The target was a TerB family tellurite resistance protein from the Bacteroidota/Chlorobiota group.

Target sequence: MPTPPTTFGTLDLSALAEAERLAFYGALFAMSAADRSMDASETDRIFESLDLSDVSPEGRKRVLAQAIHPPPLERCVLALKDAGLAIRRGLMLNLIDIVLADESIEPGEHLGLHQARQILDLSRDEVAELHNVAYAVQQAGTVTRPIGLPNESA

Starting minibinder sequence: SEEEAEELIDYYRRLALRVVRYAVKEGWPESEIEEVVRIYGEALLERLGPAGEDRVRRFVEEVIREAYRMMRAQ

Folding the sequences together gives this model.
């Protein structure tokens, strides 16, 4: 019997409304802002996740402003609480990916991951699996972000 | 402290340059890139307080200058 997959792909955000997509990116910026020692690695991961080609000009400016004026993480995650499982797990996975870019986890980051898990209605076992995927992403080198799990349509 | 201020300015500069690099690559108009940089300057001024006005002005000028260099390099 195969174990749960540790493989990954690219998360598809095309079904999200603009406000939901902005909340997704806002959550990433909010998590990165919890650590003032953010390095190029964390920043690159967020910008690798951005696809603003179908976002309004006003929305584009708002997303880039979120890097320095991040919205509260809880607000962003709440905006996605009713999204499908693929989006909710995908958001959680990408938040973990950002936290792992920093070799130490700050208390604010730990609290943020805990709150996101509860809001997104994900079990501790599911989040443990997402951590394993994030570790695999770190080992893979070149990946396309935002990271997704294949065949996640529950 | 001066060390904390310099660290904060360096953090804002790195982030602003990353944002500018993204916007230049995506072909944003010059005026929109400048607008985003000024938003970053306002945020930095808020954190440094009024004593930081000259530092913020220099920060904005430096980042915009680099944006122009990036645009010419494309």
């Amino acid at each position: 019997m195969p174990t749960p997959p540790t493989t990954f792909g690219t998360l598809d955000l095309s079904a999200l409304a603009e406000a939901e997509r902005l909340a997704f990116y806002g959550a990433l910026f909010a998590m990165s802002a919890a650590d003032r020692s953010m390095d190029a690695s964390e920043t690159d991961r967020i910008f690798e996740s951005l696809d603003l080609s179908d976002v309004s000009p006003e929305g584009r400016k708002r997303v880039l402003a979120q890097a320095i004026h991040p919205p509260p993480l809880e607000r962003c995650v709440l905006a996605l609480k009713d999204a499908g499982l693929a989006i909710r797990r995908g958001l959680m996975l990408n938040l973990i990916d950002i936290v792992l870019a920093d070799e130490s986890i700050e208390p604010g980051e730990h609290l943020g991951l805990h709150q996101a898990r509860q809001i997104l209605d994900l079990s501790r076992d599911e989040v443990a699996e997402l951590h394993n995927v994030a570790y695999a992403v770190q080992q893979a080198g070149t990946v396309t972000r935002p990271i997704g799990l294949p065949n996640e349509s529950a | 402290s001066e060390e904390e201020a310099e660290e904060l300015i360096d953090y804002y500069r790195r982030l602003a340059l990353r944002v500018v690099r993204y916007a230049v690559k995506e072909g944003w108009p010059e005026s929109e890139i400048e607008e985003v940089v000024r938003i970053y300057g306002e945020a930095l001024l808020e954190r440094l307080g009024p004593a930081g006005e000259d530092r913020v002005r220099r920060f904005v000028e430096e980042v915009i200058r680099e944006a122009y260099r990036m645009m010419r390099a494309q």

All structures and binding outcomes here were predicted in silico, and none was measured.

Introducing Arg18→Ser in the binder's first helix gave a decline in predicted binding. Arginine had formed a salt bridge with target Asp44 and lain against target Phe47. Serine still reached both, but offered Asp44 only a hydrogen bond, so the missing charge pair was a likely cause. The starting design remained the template, the best design so far and the basis for the next mutant.

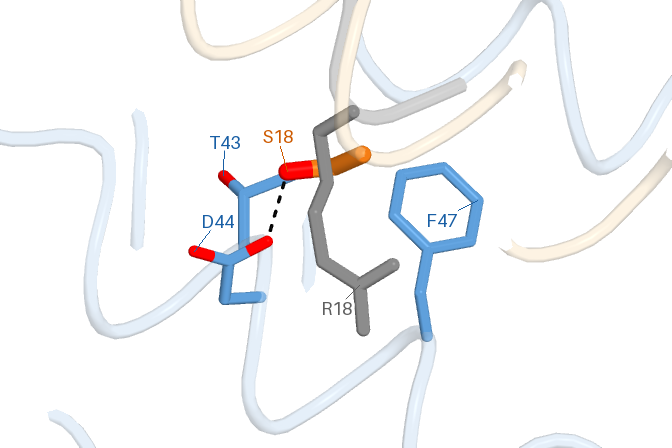
Arg18→Ser, with the old side chain in gray, the new one in orange, and target Thr43, Asp44 and Phe47 in blue. The close-ups each come from a single predicted structure, whose polar contacts are dashed; a bond that most other predictions lack is treated as absent in the text.

Ala43→Phe, in the binder's second helix, was flagged as probably tighter than the template in the prediction. Both side chains met target Ile68 and His69, but the ring presumably covered them more fully than a methyl group could. Binder Tyr11 also gained contact with Ile68. This mutant became the template.

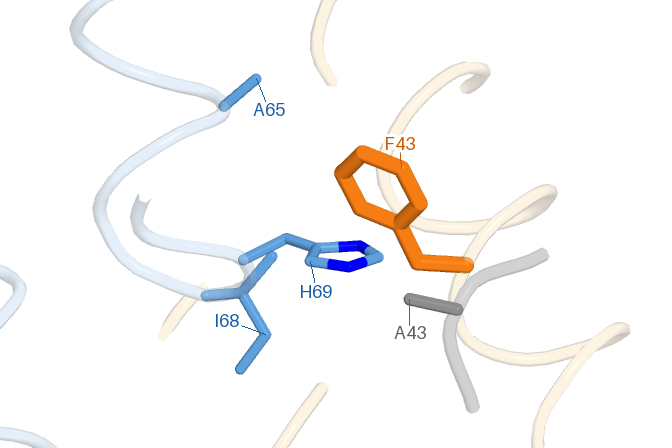
Ala43→Phe beside target Ala65, Ile68 and His69.

With Glu46→Asp, the modelled complex seemed just as tightly bound. This second-helix glutamate had only grazed target His69, and the shorter aspartate made no lasting contact, so there had apparently been little to lose. The change was not kept.

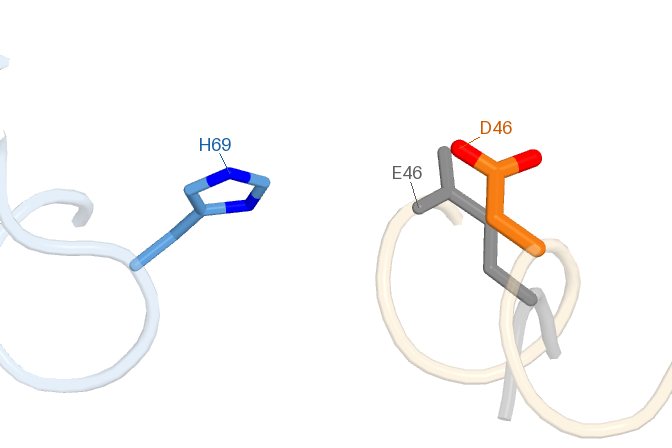
Glu46→Asp near target His69.

Introducing Tyr12→Val + Leu15→Ile + Val19→Leu along the first helix lowered predicted binding. All three positions kept their target partners, among them Phe47, Leu64 and Ile68, and Ile15 added target Met38. Elsewhere, binder Tyr11, Tyr22 and Val36 lost touch with target Ile68, Leu64 and Lys61, respectively. The reshaped hydrophobic face may have seated less well, though no single change could be blamed. The template stood.

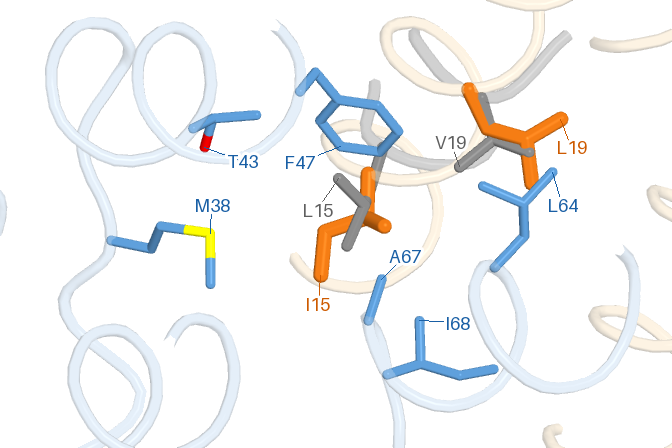
Leu15→Ile and Val19→Leu among target Met38, Phe47, Leu64, Ala67 and Ile68.

Phe43→Ile was flagged as probably looser than the template in the model. Isoleucine held on to target His69 but not Ile68, which binder Tyr11 also let go. Hydrophobicity alone seemed insufficient without the reach of the ring, and Phe43 stayed.

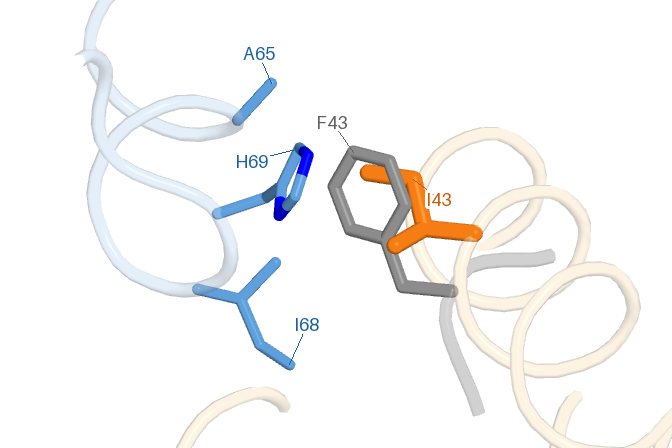
Phe43→Ile with target Ala65, Ile68 and His69.

With Tyr40→Ile, the predicted complex seemed far more loosely bound. From the second helix, tyrosine had hydrogen-bonded to the backbone of target Leu64 while resting against target Ile68. Isoleucine preserved the nonpolar contact but had no hydroxyl for the bond, which suggested that the ring and its polar tip formed an important anchor. Tyr40 was retained.

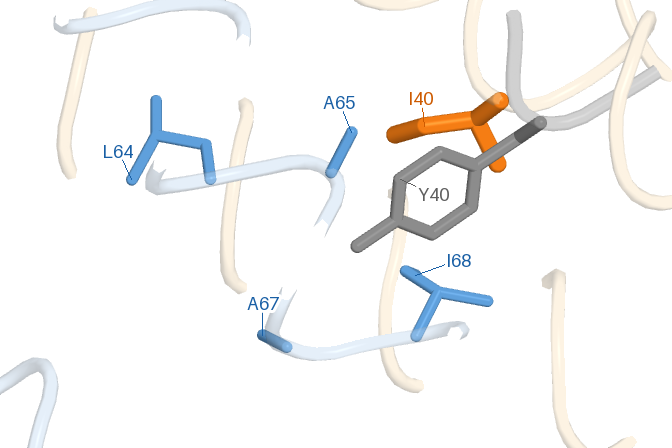
Tyr40→Ile facing target Leu64, Ala65, Ala67 and Ile68.

Introducing Glu7→Gln + Tyr12→Glu + Glu32→Trp brought a drop in computed binding. Binder position 7 had no stable contact in either form. Glu12 put a charge against the nonpolar target Ile68, while Trp32, on the second helix, traded a salt bridge with target Arg60 for contacts with target Pro57 and Lys61. Either could have been costly, and the set was discarded.

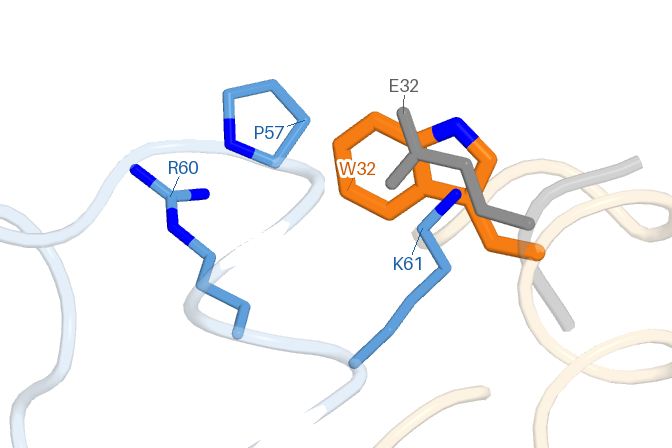
Glu32→Trp near target Pro57, Arg60 and Lys61.

The prediction flagged Tyr11→Thr + Leu15→Ile as probably looser than the template. Tyrosine had spanned target Met38 and Ile68, whereas the small threonine held neither. Ile15 met target Ala67 and Ile68 just as leucine had. The contacts pointed toward position 11, but the two changes were not separated, and neither was carried forward.

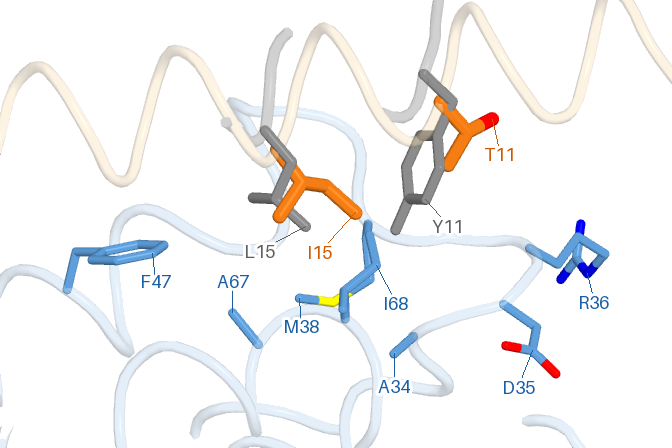
Tyr11→Thr and Leu15→Ile with target residues including Met38, Phe47, Ala67 and Ile68.

With Arg18→Met, the modelled complex seemed more loosely bound. Methionine lay along target Thr43, Asp44 and Phe47 but could not form the salt bridge. A new hydrogen bond from binder Arg14 to the backbone of target Met38 did not make up the difference. Both a small polar and a long nonpolar replacement had now fallen short, implying that the charge mattered, and Arg18 stayed.

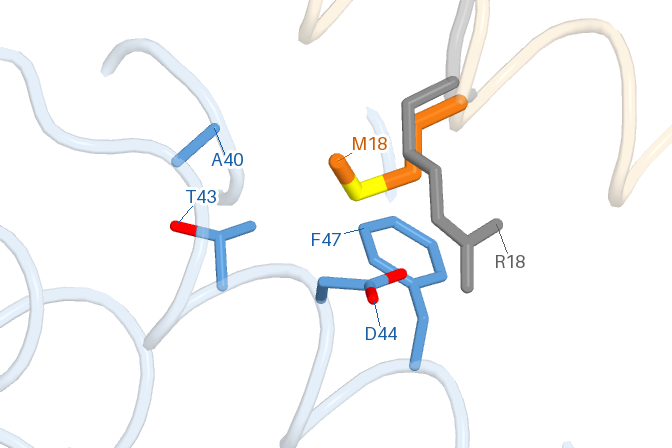
Arg18→Met beside target Ala40, Thr43, Asp44 and Phe47.

Introducing Glu32→Tyr + Tyr40→Leu produced a steep decline in predicted binding. The binder could not be placed reliably on the target, so there were no new contacts to read. The pair removed both the carboxylate that had paired with target Arg60 and the hydroxyl that had bonded to the backbone of target Leu64, a plausible double cost. The template was unchanged.

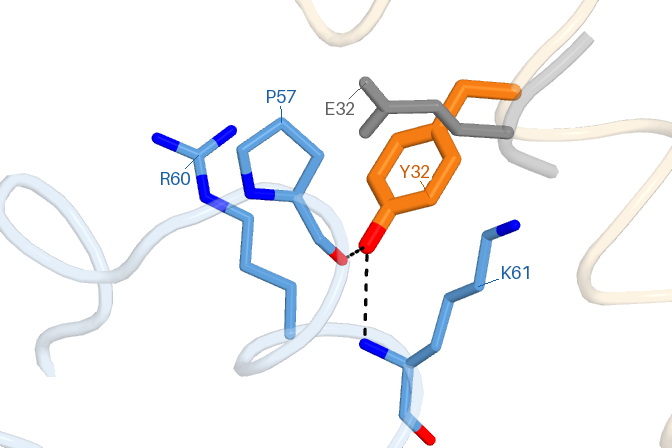
Glu32→Tyr shown with target Pro57, Arg60 and Lys61.

Ile39→Glu was flagged as probably far looser than the template in the model. Either side chain at this second-helix position merely brushed target Ala65, and the contacts did not explain the result. One possibility was that a charge was poorly tolerated where isoleucine had supported the binder's own packing. Ile39 was kept.

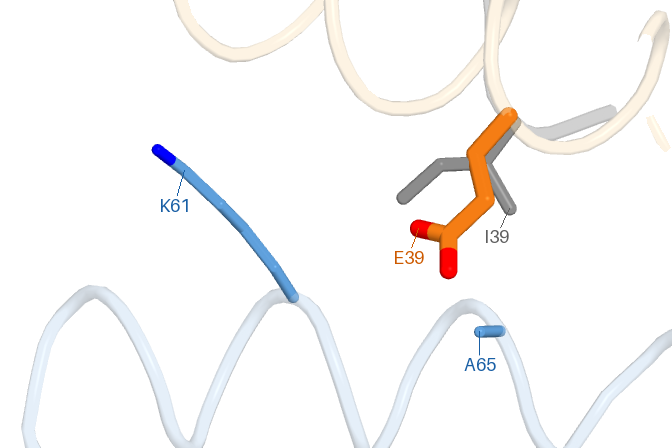
Ile39→Glu near target Lys61 and Ala65.

With Phe43→Asn, the computed complex seemed much more loosely bound. Like isoleucine before it, asparagine touched target His69 and lost Ile68, and it was polar as well. Farther off, binder Glu32 lost its salbridge partner, target Arg60, and binder Arg18 left target Phe47. Some new contacts appeared elsewhere, but the result again argued for a broad nonpolar ring, and Phe43 remained.

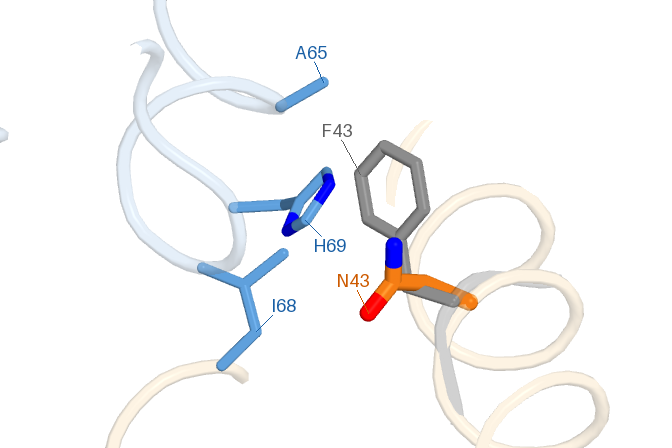
Phe43→Asn beside target Ala65, Ile68 and His69.

Introducing Tyr11→Ile + Glu35→Asp gave no real shift in predicted binding. Ile11 gave up target Met38 and only skimmed target Ile68, while Asp35, on the second helix, preserved the salt bridge with target Lys61. Binder Leu15 picked up Met38 and binder Phe43 reached target Ala65, perhaps compensating. Tyr11 thus seemed replaceable in some settings, but the mutant was not adopted.

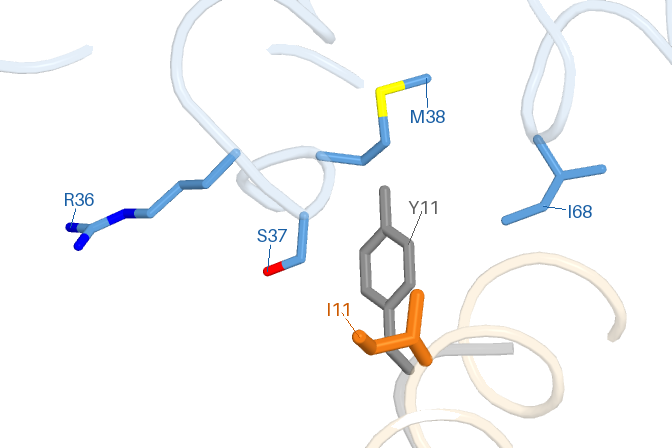
Tyr11→Ile with target Arg36, Ser37, Met38 and Ile68.

Glu32→Tyr, this time alone, was flagged by the prediction as probably far looser than the template. The ring leaned on target Arg60 where the carboxylate had paired with its charge. Binder Arg18, Tyr22 and Val36 also lost contact with target Phe47, Leu64 and Lys61, respectively. This was the clearest sign that Arg60 favored an acidic partner, and Glu32 stayed.

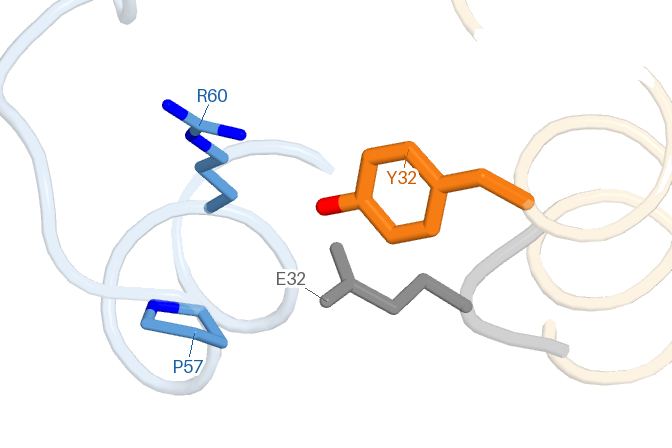
Glu32→Tyr next to target Pro57 and Arg60.

With Leu15→Ile + Glu35→Asp, the modelled complex seemed more tightly bound. Ile15 still sat against target Ala67 and Ile68, Asp35 still paired with target Lys61, and the only addition was binder Phe43 meeting target Ala65. The contacts explained little, though a subtly better fit was possible. Each change had appeared earlier in mutants that brought no gain, so their effect seemed to depend on what accompanied them. Both entered the template.

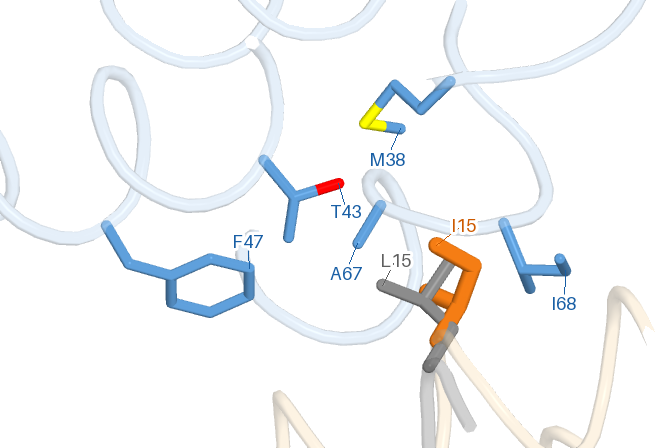
Leu15→Ile among target Met38, Thr43, Phe47, Ala67 and Ile68.

Introducing Arg14→Glu in the first helix improved predicted binding. Arginine's hydrogen bond to the backbone of target Met38 gave way to a contact between glutamate and target Ala40. Binder Tyr11 gained target Asp39 and Ala40, and binder Ile15 also reached Ala40. No new salt bridge appeared, so the benefit may have come from the helix settling closer to this stretch of the target. The change was carried forward.

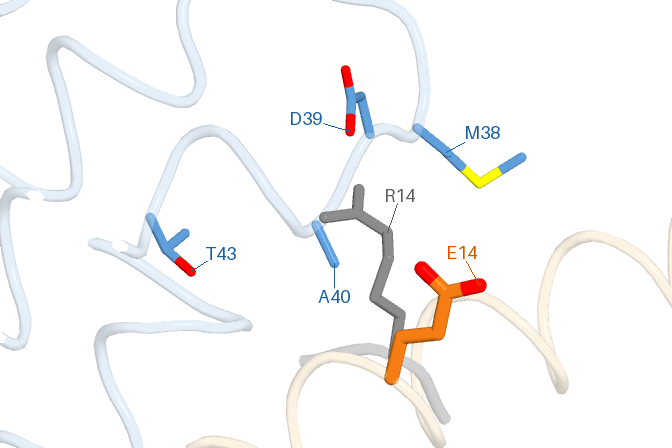
Arg14→Glu beside target Met38, Asp39, Ala40 and Thr43.

Tyr11→Phe + Tyr40→Ile + Phe43→Ser was flagged as probably much looser than the template in the model. Phe11 held none of the tyrosine's contacts with target Met38, Asp39, Ala40 and Ile68. Ile40 lacked the bond to the backbone of target Leu64, and Ser43 scarcely reached target Ile68 and His69. Tyr40→Ile alone had already been very costly on an earlier template, so the share of the other two was unclear. All were dropped.

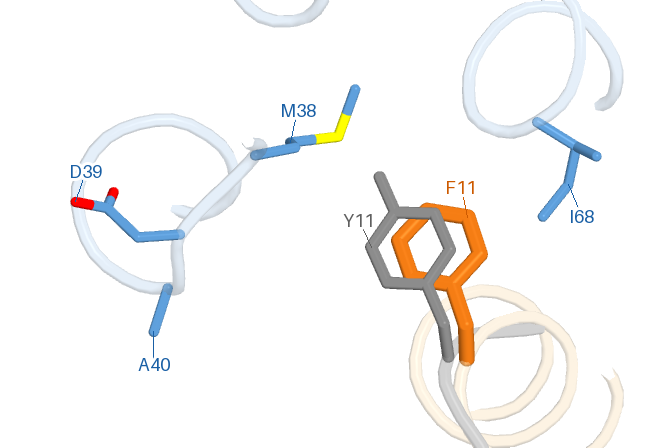
Tyr11→Phe with target Met38, Asp39, Ala40 and Ile68.

With Tyr12→Lys + Val19→Ile + Glu46→Asp, the predicted complex seemed far more loosely bound. Lys12 added a hydrogen bond to the backbone of target Ile68, Ile19 added target Ala67, and position 46 stayed clear of the interface. Binder Tyr11, however, lost target Asp39, Ala40 and Ile68. A charge at position 12 or extra bulk at 19 might have displaced the first helix, outweighing the local gains. The template stood.

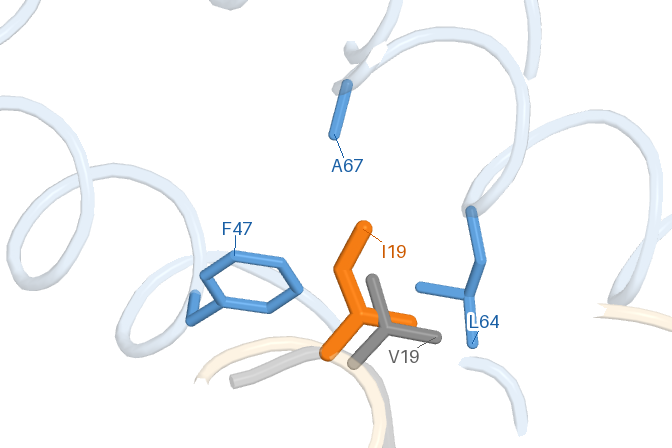
Val19→Ile facing target Phe47, Leu64 and Ala67.

Introducing Tyr12→Phe + Glu26→Ser + Trp28→Met gave an improvement in computed binding. Phe12 stayed against target Ile68, and position 26 had no lasting contact before or after. In the binder's loop, Met28 kept target Arg60 and Leu64 but released Lys61. Binder Tyr22 gained hydrogen bonds to the backbone of target Leu50 and Leu52, and binder Glu32 reached target Pro57, while binder Phe43 left target Ala65. The slimmer methionine may have let this end sit closer, although no change was isolated. All three were kept.

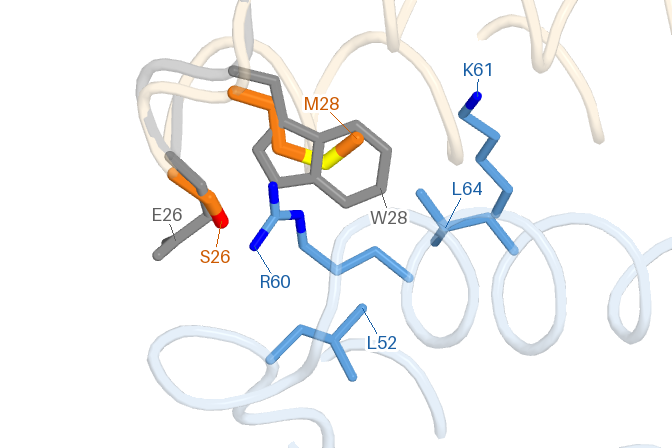
Trp28→Met and Glu26→Ser near target Leu52, Arg60, Lys61 and Leu64.

That mutant was the best overall, with a confidently modelled interface and far better predicted binding than the start. It carried Tyr12→Phe + Arg14→Glu + Leu15→Ile + Glu26→Ser + Trp28→Met + Glu35→Asp + Ala43→Phe.

Final sequence: SEEEAEELIDYFREIALRVVRYAVKSGMPESEIEDVVRIYGEFLLERLGPAGEDRVRRFVEEVIREAYRMMRAQ

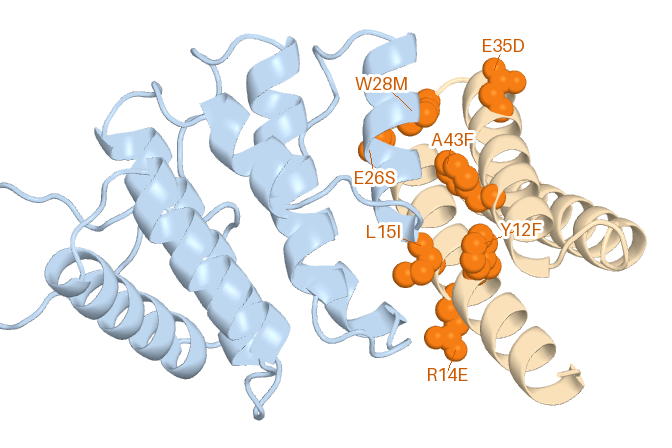
The whole final complex, with the target in pale blue, the binder in pale orange, and side chains that differ from the start as orange spheres.

The predictions favored a binder that covered target Phe47, Leu64, Ala67 and Ile68 with a closely fitted hydrophobic face. On the binder, that meant aromatic rings at 12 and 43, compact branched side chains at 15 and 19, and methionine at 28 in the best combination. Binder Tyr40 appeared to be a key anchor through its hydrogen bond to the backbone of target Leu64. Binder Tyr22, never varied, bonded similarly to target Leu50 and Leu52, while binder Tyr11 and Glu14 lay against the stretch around target Ala40.

Around that face, the predictions favored complementary charges: binder Arg18 for target Asp44, binder Glu32 for target Arg60, and an acid at binder position 35 for target Lys61. They disfavored neutral replacements at 18 or 32, aliphatic side chains at 40, smaller or polar ones at 43, and glutamate in place of Ile39, despite its slight contact. Charges at 12 and larger side chains at 19 also looked best avoided, though these were seen only alongside other changes.